# Mutating a minibinder against a PIG-L deetacylase family protein

The target is a PIG-L deacetylase family protein from *Streptomyces cinereoruber*.

Target sequence: MITSLKPWPPVVLLGVGPPRLLGYDDARDPESAPGEPRLVDAPLDRAVGRLVAHIRDFRPEAVVTHDAVGQLTGHPDHRRTHQIALLAVEAAGLAHLYPEAGEPRQSTALYAATHSESGVGRLGALLARVGKSVQAASGAYVTTTVGVSPWAEVKWRAVLAQRGEVARERPLPGILARLPAVERDEIIRTESFTRPTPGPVPGDPHRLTA

Starting binder: GVRIAVLMAHPGSPEELPELIERLMGLLDEPPDDESERIEVDDDDPPFSDPESVRQLIAFEALALADAFDDDD

Here is the predicted structure of the unmutated complex.
């Protein structure tokens, strides 16, 4: 018997140890998890429960995922992943939600990787030349930035290590490879995030609004 | 020190993705001298202040950038 153990691939929880999979089908590859619905078709409650179990077992201090618009692409799996993460991070800390999924894990922060209009710079115009658009966010949406300039070269090598895409002009790595290095560096040297539920104004935790 | 979980959708195969992640983390193994100068977080106890967390964020973005428009072609 052939196993259905090609568990994979649209949603992966990365951390210490092997990748952990939710086990749903990819939107474009229906054989990726035979017998399971696509991630975008899965009942939200069941998908959230699967993620809560992983969060309670791994016990992260922060979960990082795609933003609400699908991070650059608008890809349906990215958007659904954001929805699942938002609900699961909240539920993981509450003992009465998904009690079968293990011991509650409080204080898990959620960060969603995003790309501001200024942060994508000229990339929008380059993508338009090949008939694509970017799902960029307002700069006001960004709550957190991490400057990674010391790793910019290594990050670029990490992009190039994937899929052999540099020789092709339509995939994003090929588009980036054809930019002058200074322009490419400006796109890749900052990691931007939003916290979807901003906390209280600093110094006054009792205010309901800022 | 901070435990970060990265939750992502990625079209790579289950056989390819663990090896790719291991390779990316290996490339990021050499920390720059003073990476803490560039970390700006609005939380009192930000989870991104250590080099290992920064490496995980970079690996996530590298995967996301490589995949960004592949599905539309």
């Amino acid at each position: 018997m052939i196993t259905s153990l090609k568990p994979w691939p649209p949603v992966v929880l990365l951390g210490v140890g092997p990748p952990r999979l939710l086990g749903y089908d990819d939107a474009r590859d229906p054989e990726s998890a035979p017998g399971e619905p696509r991630l975008v078709d899965a009942p939200l409650d069941r998908a959230v429960g699967r993620l809560v179990a992983h969060i309670r077992d791994f016990r992260p201090e922060a979960v990082v995922t795609h933003d609400a618009v699908g991070q650059l692409t608008g890809h349906p799996d990215h958007r659904r992943t954001h929805q699942i993460a938002l609900l699961a991070v909240e539920a993981a800390g509450l003992a009465h939600l998904y009690p079968e999924a293990g011991e509650p894990r409080q204080s898990t922060a959620l960060y969603a990787a995003t790309h501001s209009e200024s942060g994508v710079g000229r990339l929008g115009a380059l993508l338009a030349r090949v008939g694509k658009s970017v799902q960029a966010a307002s700069g006001a949406y960004v709550t957190t930035t991490v400057g990674v300039s010391p790793w910019a070269e290594v990050k670029w090598r990490a992009v190039l290590a994937q899929r052999g895409e540099v020789a092709r002009e339509r995939p994003l790595p090929g588009i980036l490879a054809r930019l002058p290095a200074v322009e490419r560096d400006e796109i890749i040297r900052t990691e931007s995030f939003t916290r979807p539920t901003p906390g209280p104004v600093p110094g006054d935790p009792h205010r309901l609004t800022a | 020190g901070v435990r970060i979980a990265v939750l992502m959708a990625h079209p790579g195969s289950p056989e390819e993705l663990p090896e790719l992640i291991e390779r990316l983390m290996g490339l990021l193994d050499e920390p720059p001298d003073d990476e803490s100068e560039r970390i700006e977080v609005d939380d009192d106890d930000p989870p991104f202040s250590d080099p290992e967390s920064v490496r995980q964020l970079i690996a996530f973005e590298a995967l996301a950038l490589a995949d960004a428009f592949d599905d539309d072609d």

All structures and binding outcomes here are computed predictions, not measurements.

## His10→Phe/Glu61→Asp

Q: Is the His10→Phe/Glu61→Asp variant predicted to bind more strongly or more weakly than the baseline, the best design so far?

A: Neither; it is about equivalent, so the starting design stays. In the binder's third helix, Asp61 keeps the hydrogen bond to target Gln71 and adds a salt bridge to Lys155, but remains near the like-charged Glu191. Loop residue 10 loses its backbone hydrogen bond to target Pro10, possibly offsetting the gain.

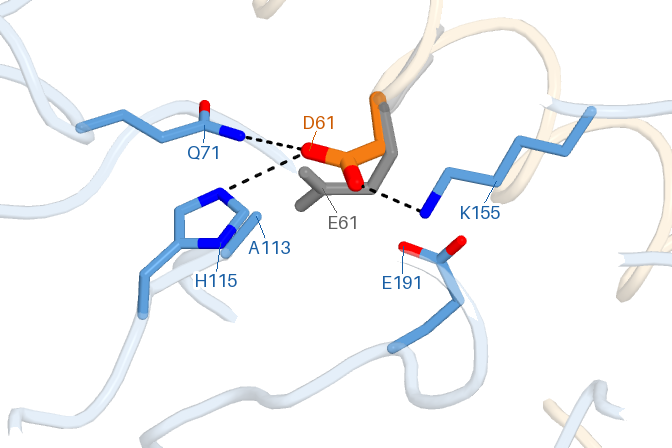
Glu61→Asp near target Gln71, Lys155 and Glu191, with the old side chain gray, the new one orange and target residues blue. Only one of the repeated predictions is pictured each time, with dashes for its possible hydrogen bonds; only those that persist from model to model count as bonds in the text.

## Val54→Ser/Phe60→Tyr

Q: What happens to predicted binding with Val54→Ser/Phe60→Tyr?

A: It probably deteriorates, and the pair is dropped. In the binder's third helix, Val54 rests against target Trp151, and Phe60 against Val64, Thr65, His66 and Ala113. Serine and tyrosine lose these contacts. Added hydroxyls may suit these largely nonpolar surfaces poorly, though either mutation could be responsible.

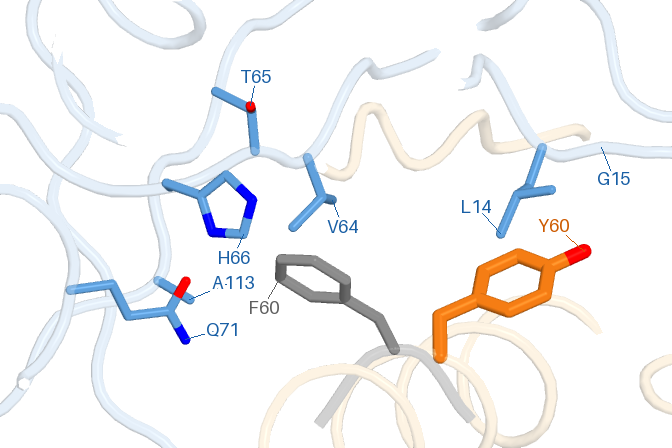
Phe60→Tyr with target Val64, Thr65, His66 and Ala113.

## Leu7→Ile/Ile21→Ala

Q: Characterise the predicted outcome of Leu7→Ile/Ile21→Ala.

A: Essentially unchanged binding; the baseline stays. On the binder's strand, Ile7 keeps the backbone hydrogen bonds to target Val64 and Thr65 and still meets Leu51 and Ala85, suggesting that either aliphatic shape fits. In the first helix, Ala21 gives up contact with target Leu14 at no evident net cost.

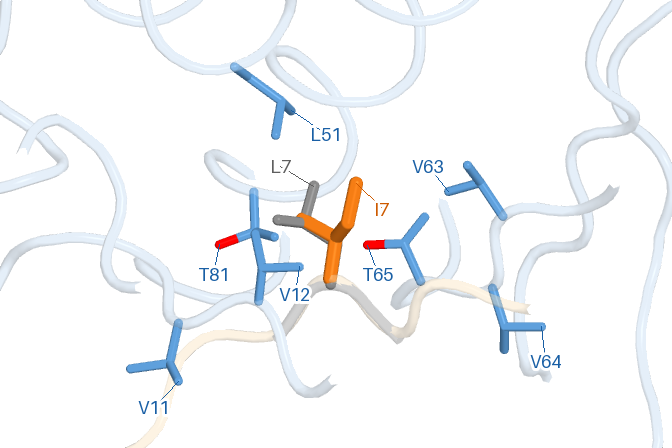
Leu7→Ile among target Leu51, Val63, Val64 and Thr65.

## Val41→Thr

Q: Is Val41→Thr a good or bad idea for predicted binding?

A: A good idea: predicted affinity rises, and this becomes the baseline. The binder's loop valine only grazes target Thr144 and Thr145. Threonine is similar in size, but hydrogen-bonds to the Thr145 backbone and leans on Val146. Its hydroxyl plausibly helps by satisfying an exposed strand edge.

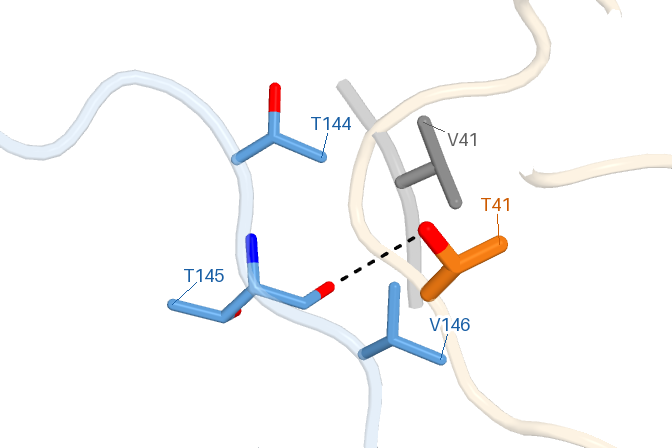
Val41→Thr beside target Thr144, Thr145 and Val146, with the old binder laid onto the new pose.

## Glu16→Lys

Q: Up, down or flat: predicted binding after Glu16→Lys?

A: Down, so Glu16 stays. Neither side chain, in the binder's first helix, touches the target consistently, so direct contacts do not explain the result. The charge reversal may act indirectly: elsewhere, binder Ala62 loses its hydrogen bond to target Gln162.

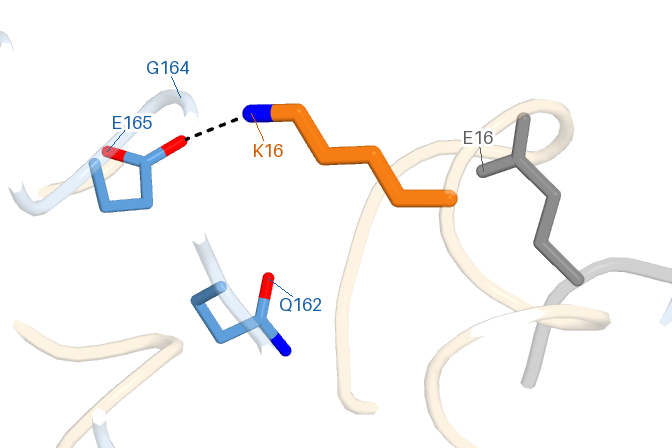
Glu16→Lys near target Gln162, Gly164 and Glu165, with the old binder laid onto the new pose.

## Arg23→Glu/Ala64→Glu

Q: Does Arg23→Glu/Ala64→Glu give a stronger or weaker predicted binder?

A: A stronger one, and both mutations are carried forward. In the binder's third helix, Ala64 scarcely reaches target Gln71, whereas the longer glutamate lies against it and hydrogen-bonds to His78. In the first helix, Glu23 forfeits arginine's hydrogen bond to the target's Ala161 backbone. The new polar contact is a plausible cause, but neither mutation is tested alone.

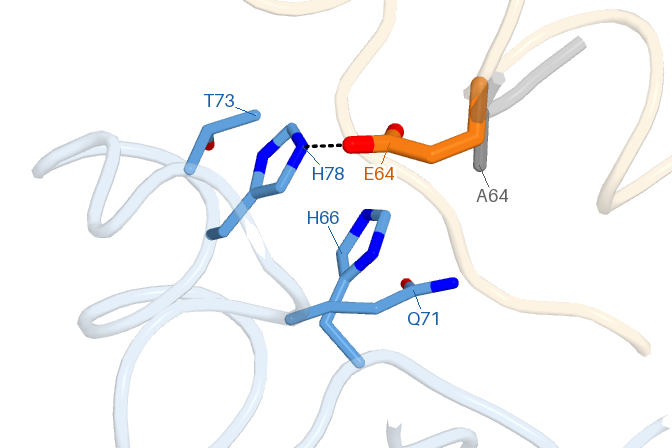
Ala64→Glu with target Gln71 and His78.

## His10→Phe/Glu61→Asp on the updated baseline

Q: What happens to predicted binding when this baseline carries His10→Phe/Glu61→Asp?

A: It probably stays level, and the pair is again left out. This time binder Phe10 gains a backbone hydrogen bond to target Pro10, while Asp61 bonds to target His115 and Lys155, still close to Glu191. Extra contacts need not improve a prediction.

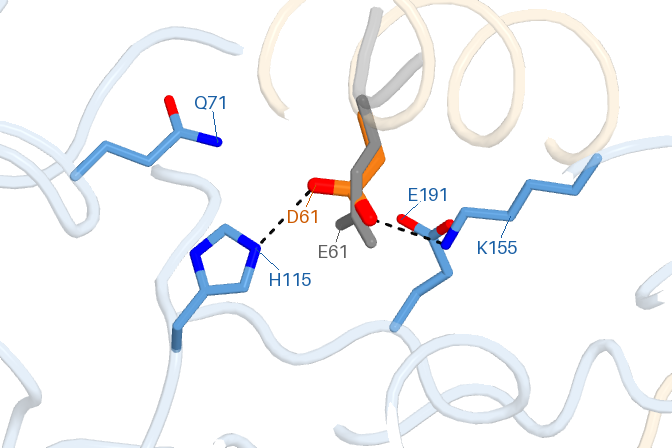
Glu61→Asp with target His115, Lys155 and Glu191.

## Pro18→Val/Glu61→Asn

Q: Characterise the modelled effect of Pro18→Val/Glu61→Asn.

A: Binding is about the same; neither is kept. Neutral Asn61 removes the like-charge pairing with target Glu191 and hydrogen-bonds to it and to Lys155. Val18, in the binder's first helix, picks up target Pro19. Position 61 appears to accept several polar side chains without a clear preference.

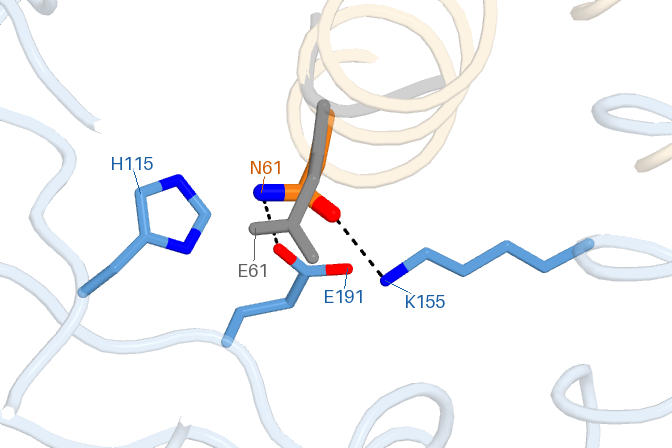
Glu61→Asn between target Lys155 and Glu191.

## Leu27→Val/Asp43→His

Q: Would Leu27→Val/Asp43→His be expected to help or hurt?

A: Neither, really; predicted binding holds steady and the baseline stands. Binder helix residue 27 only brushes target Val154 in either form. In the loop, His43 still touches target Thr144 but loses aspartate's hydrogen bonds to it and Tyr111, which therefore seem dispensable.

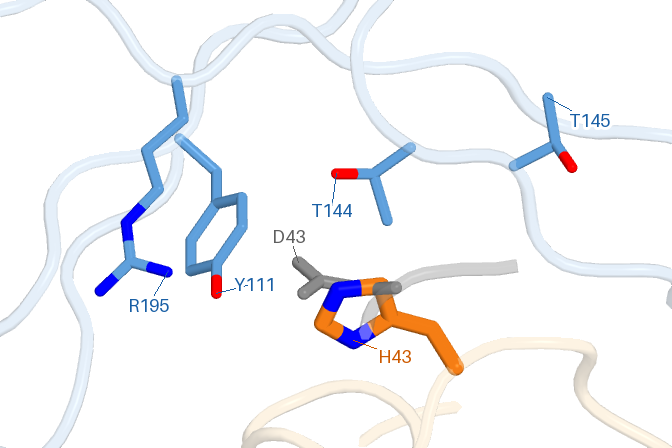
Asp43→His beside target Tyr111 and Thr144.

## Val6→Tyr

Q: Does computed binding go up, down or stay flat after Val6→Tyr?

A: Flat, so valine stays. This binder strand residue goes from marginal contact to touching target Val64 and pairing its backbone with Leu14. Binder Phe60 and Glu64 meanwhile slip away from target Ala113 and His78, respectively. The ring seems to be accommodated without net benefit.

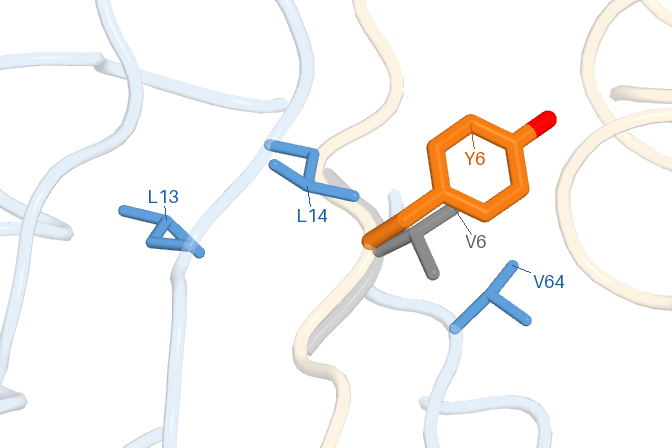
Val6→Tyr with target Leu13, Leu14 and Val64.

## Arg3→Ile/Asp70→Phe

Q: Is the Arg3→Ile/Asp70→Phe variant a stronger or weaker predicted binder?

A: A far weaker one, and it is discarded. Just before the binder's strand, Arg3 hydrogen-bonds to the target's Phe58 backbone, lies along Phe58 and Pro60, and pairs its backbone with Glu61 and Ala62. Isoleucine loses all this, and binder Ala5 loses its pairing with Ala62, suggesting a shifted strand. In the tail, Phe70 gives up a salt bridge to target Arg170, which may add to the loss.

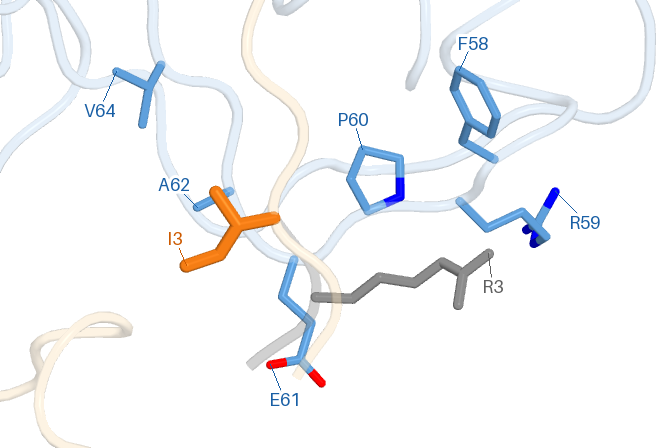
Arg3→Ile near target Phe58, Pro60, Glu61 and Ala62.

## Ile4→Val/Leu57→Glu

Q: What becomes of predicted binding with Ile4→Val/Leu57→Glu?

A: It probably deteriorates sharply, and the baseline is retained. The variant cannot be placed reliably on the target, so its contacts are unknown. In the baseline, strand residue Ile4 makes only slight contact, while helix residue Leu57 sits against target Val64 and Phe193. A charge on that hydrophobic patch is the likelier cause, though it is not isolated.

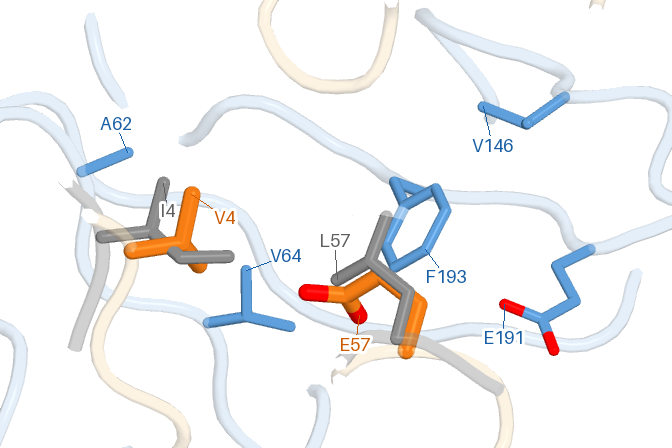
Leu57→Glu and Ile4→Val with target Ala62, Val64 and Phe193.

## Leu24→Phe

Q: Characterise the predicted result of Leu24→Phe.

A: Little change in binding; leucine stays. In the binder's first helix, phenylalanine keeps the contact with target Ala158 and extends to Gln162. This spot apparently has room for a larger hydrophobe without rewarding it.

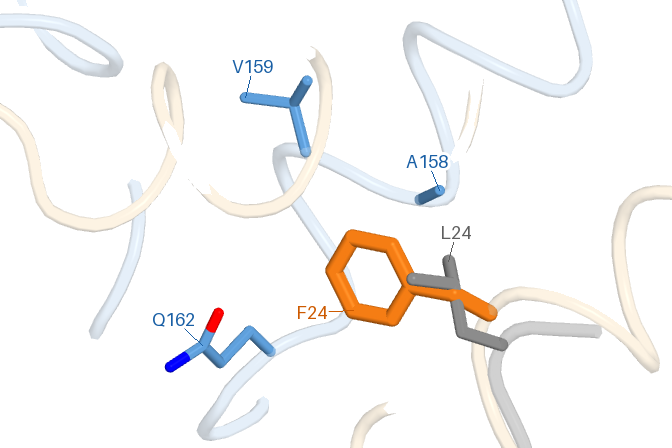
Leu24→Phe against target Ala158 and Gln162.

## Arg3→Phe/Glu37→Leu

Q: Arg3→Phe/Glu37→Leu: good or bad for predicted affinity?

A: Bad; predicted binding drops, and both are rejected. Binder Phe3 touches target Ala62 and Val64 but loses arginine's hydrogen bonds, and binder Ala5 again loses its pairing with Ala62. In the second helix, residue 37 moves from target Pro150 to Trp151. The recurring strand disruption implicates the loss of Arg3, although it is never mutated alone.

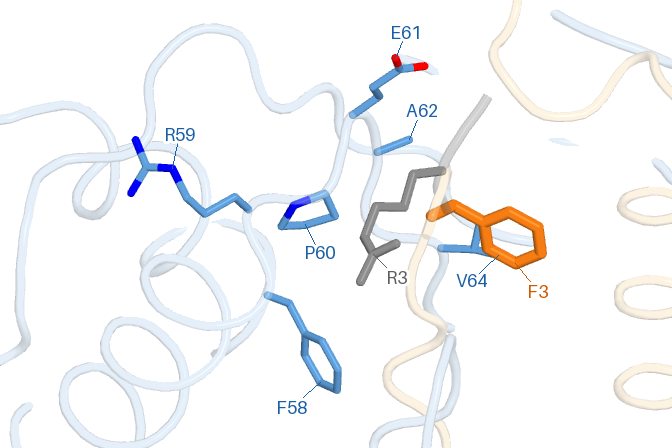
Arg3→Phe with target Phe58, Pro60, Ala62 and Val64.

## Asp43→Lys

Q: Up, down or flat: modelled binding after Asp43→Lys?

A: Flat, so the baseline holds. Lysine loses the hydrogen bonds to target Tyr111 and Thr144 and finds no lasting partner. Nearby binder Asp45 takes over the bond to Thr144, which may soften the loss. As with histidine, this loop position looks tolerant.

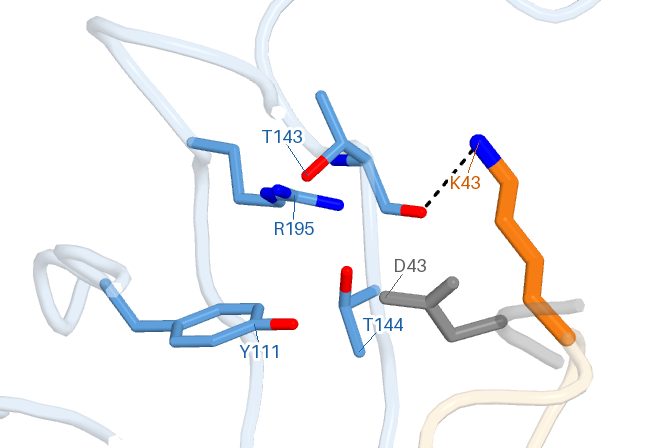
Asp43→Lys near target Tyr111, Thr144 and Arg195.

## Pro31→Val/Pro46→Asn

Q: Is the Pro31→Val/Pro46→Asn variant predicted to be stronger or weaker than the baseline?

A: Stronger, and it becomes the baseline. Neither binder loop proline contacts the target consistently. Val31 settles against the nonpolar target residues Pro150, Trp151 and Val154, while Asn46 meets Thr144 and hydrogen-bonds to the Thr145 backbone. Each chemistry suits its surface, and removing prolines may let the loops adjust, but the credit cannot be divided.

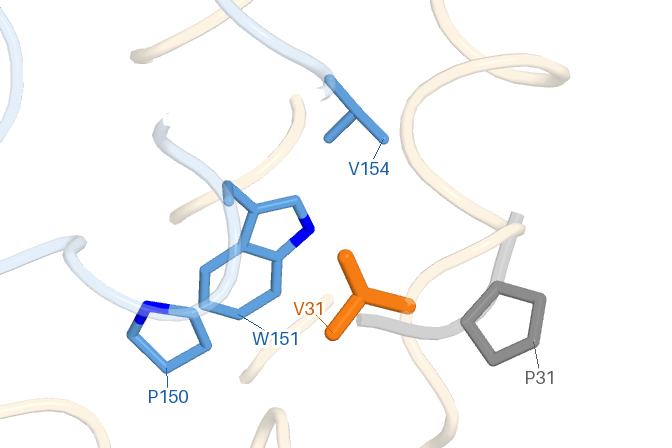
Pro31→Val against target Pro150, Trp151 and Val154.

## The resulting design

The best design carries Arg23→Glu/Pro31→Val/Val41→Thr/Pro46→Asn/Ala64→Glu. Its modelled interface is confident, and it is predicted to bind far better than the start.

Final binder: GVRIAVLMAHPGSPEELPELIEELMGLLDEVPDDESERIETDDDDNPFSDPESVRQLIAFEALELADAFDDDD

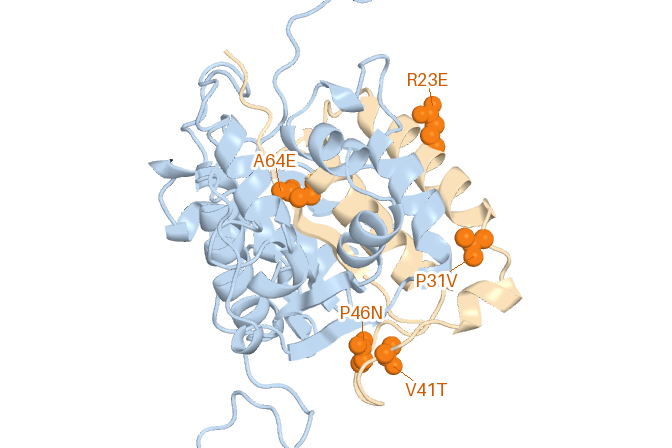
The final complex, with the target pale blue, the binder pale orange and side chains that differ from the start as orange spheres.

## What this target wants from a binder

The predictions favor a binder strand whose backbone pairs with target Val12, Leu14, Ala62 and Val64, with arginine at binder position 3 and an aliphatic side chain at 7. They also favor a hydrophobic helix face: binder Val54 against target Trp151, Leu57 against Val64 and Phe193, and Phe60 against Val64, His66 and Ala113. Binder Val31 extends the nonpolar cover around target Trp151.

Polar groups are favored where they find partners: binder Glu64 at target His78, and Thr41 and Asn46 near the target's Thr145 backbone. In the final model, binder Asp42 and Asn46 make the bonds to Thr145, and Thr41 no longer does. Acidic binder residues 16, 67, 70 and 71 pair with target Arg163, Arg170 or Lys132.

Binder positions 6, 24, 43 and 61 tolerate the substitutions tried, without gain. The predictions argue against lysine at 16 and, on the evidence of paired mutations, against hydrophobic replacements for Arg3 or added polarity at 54, 57 and 60.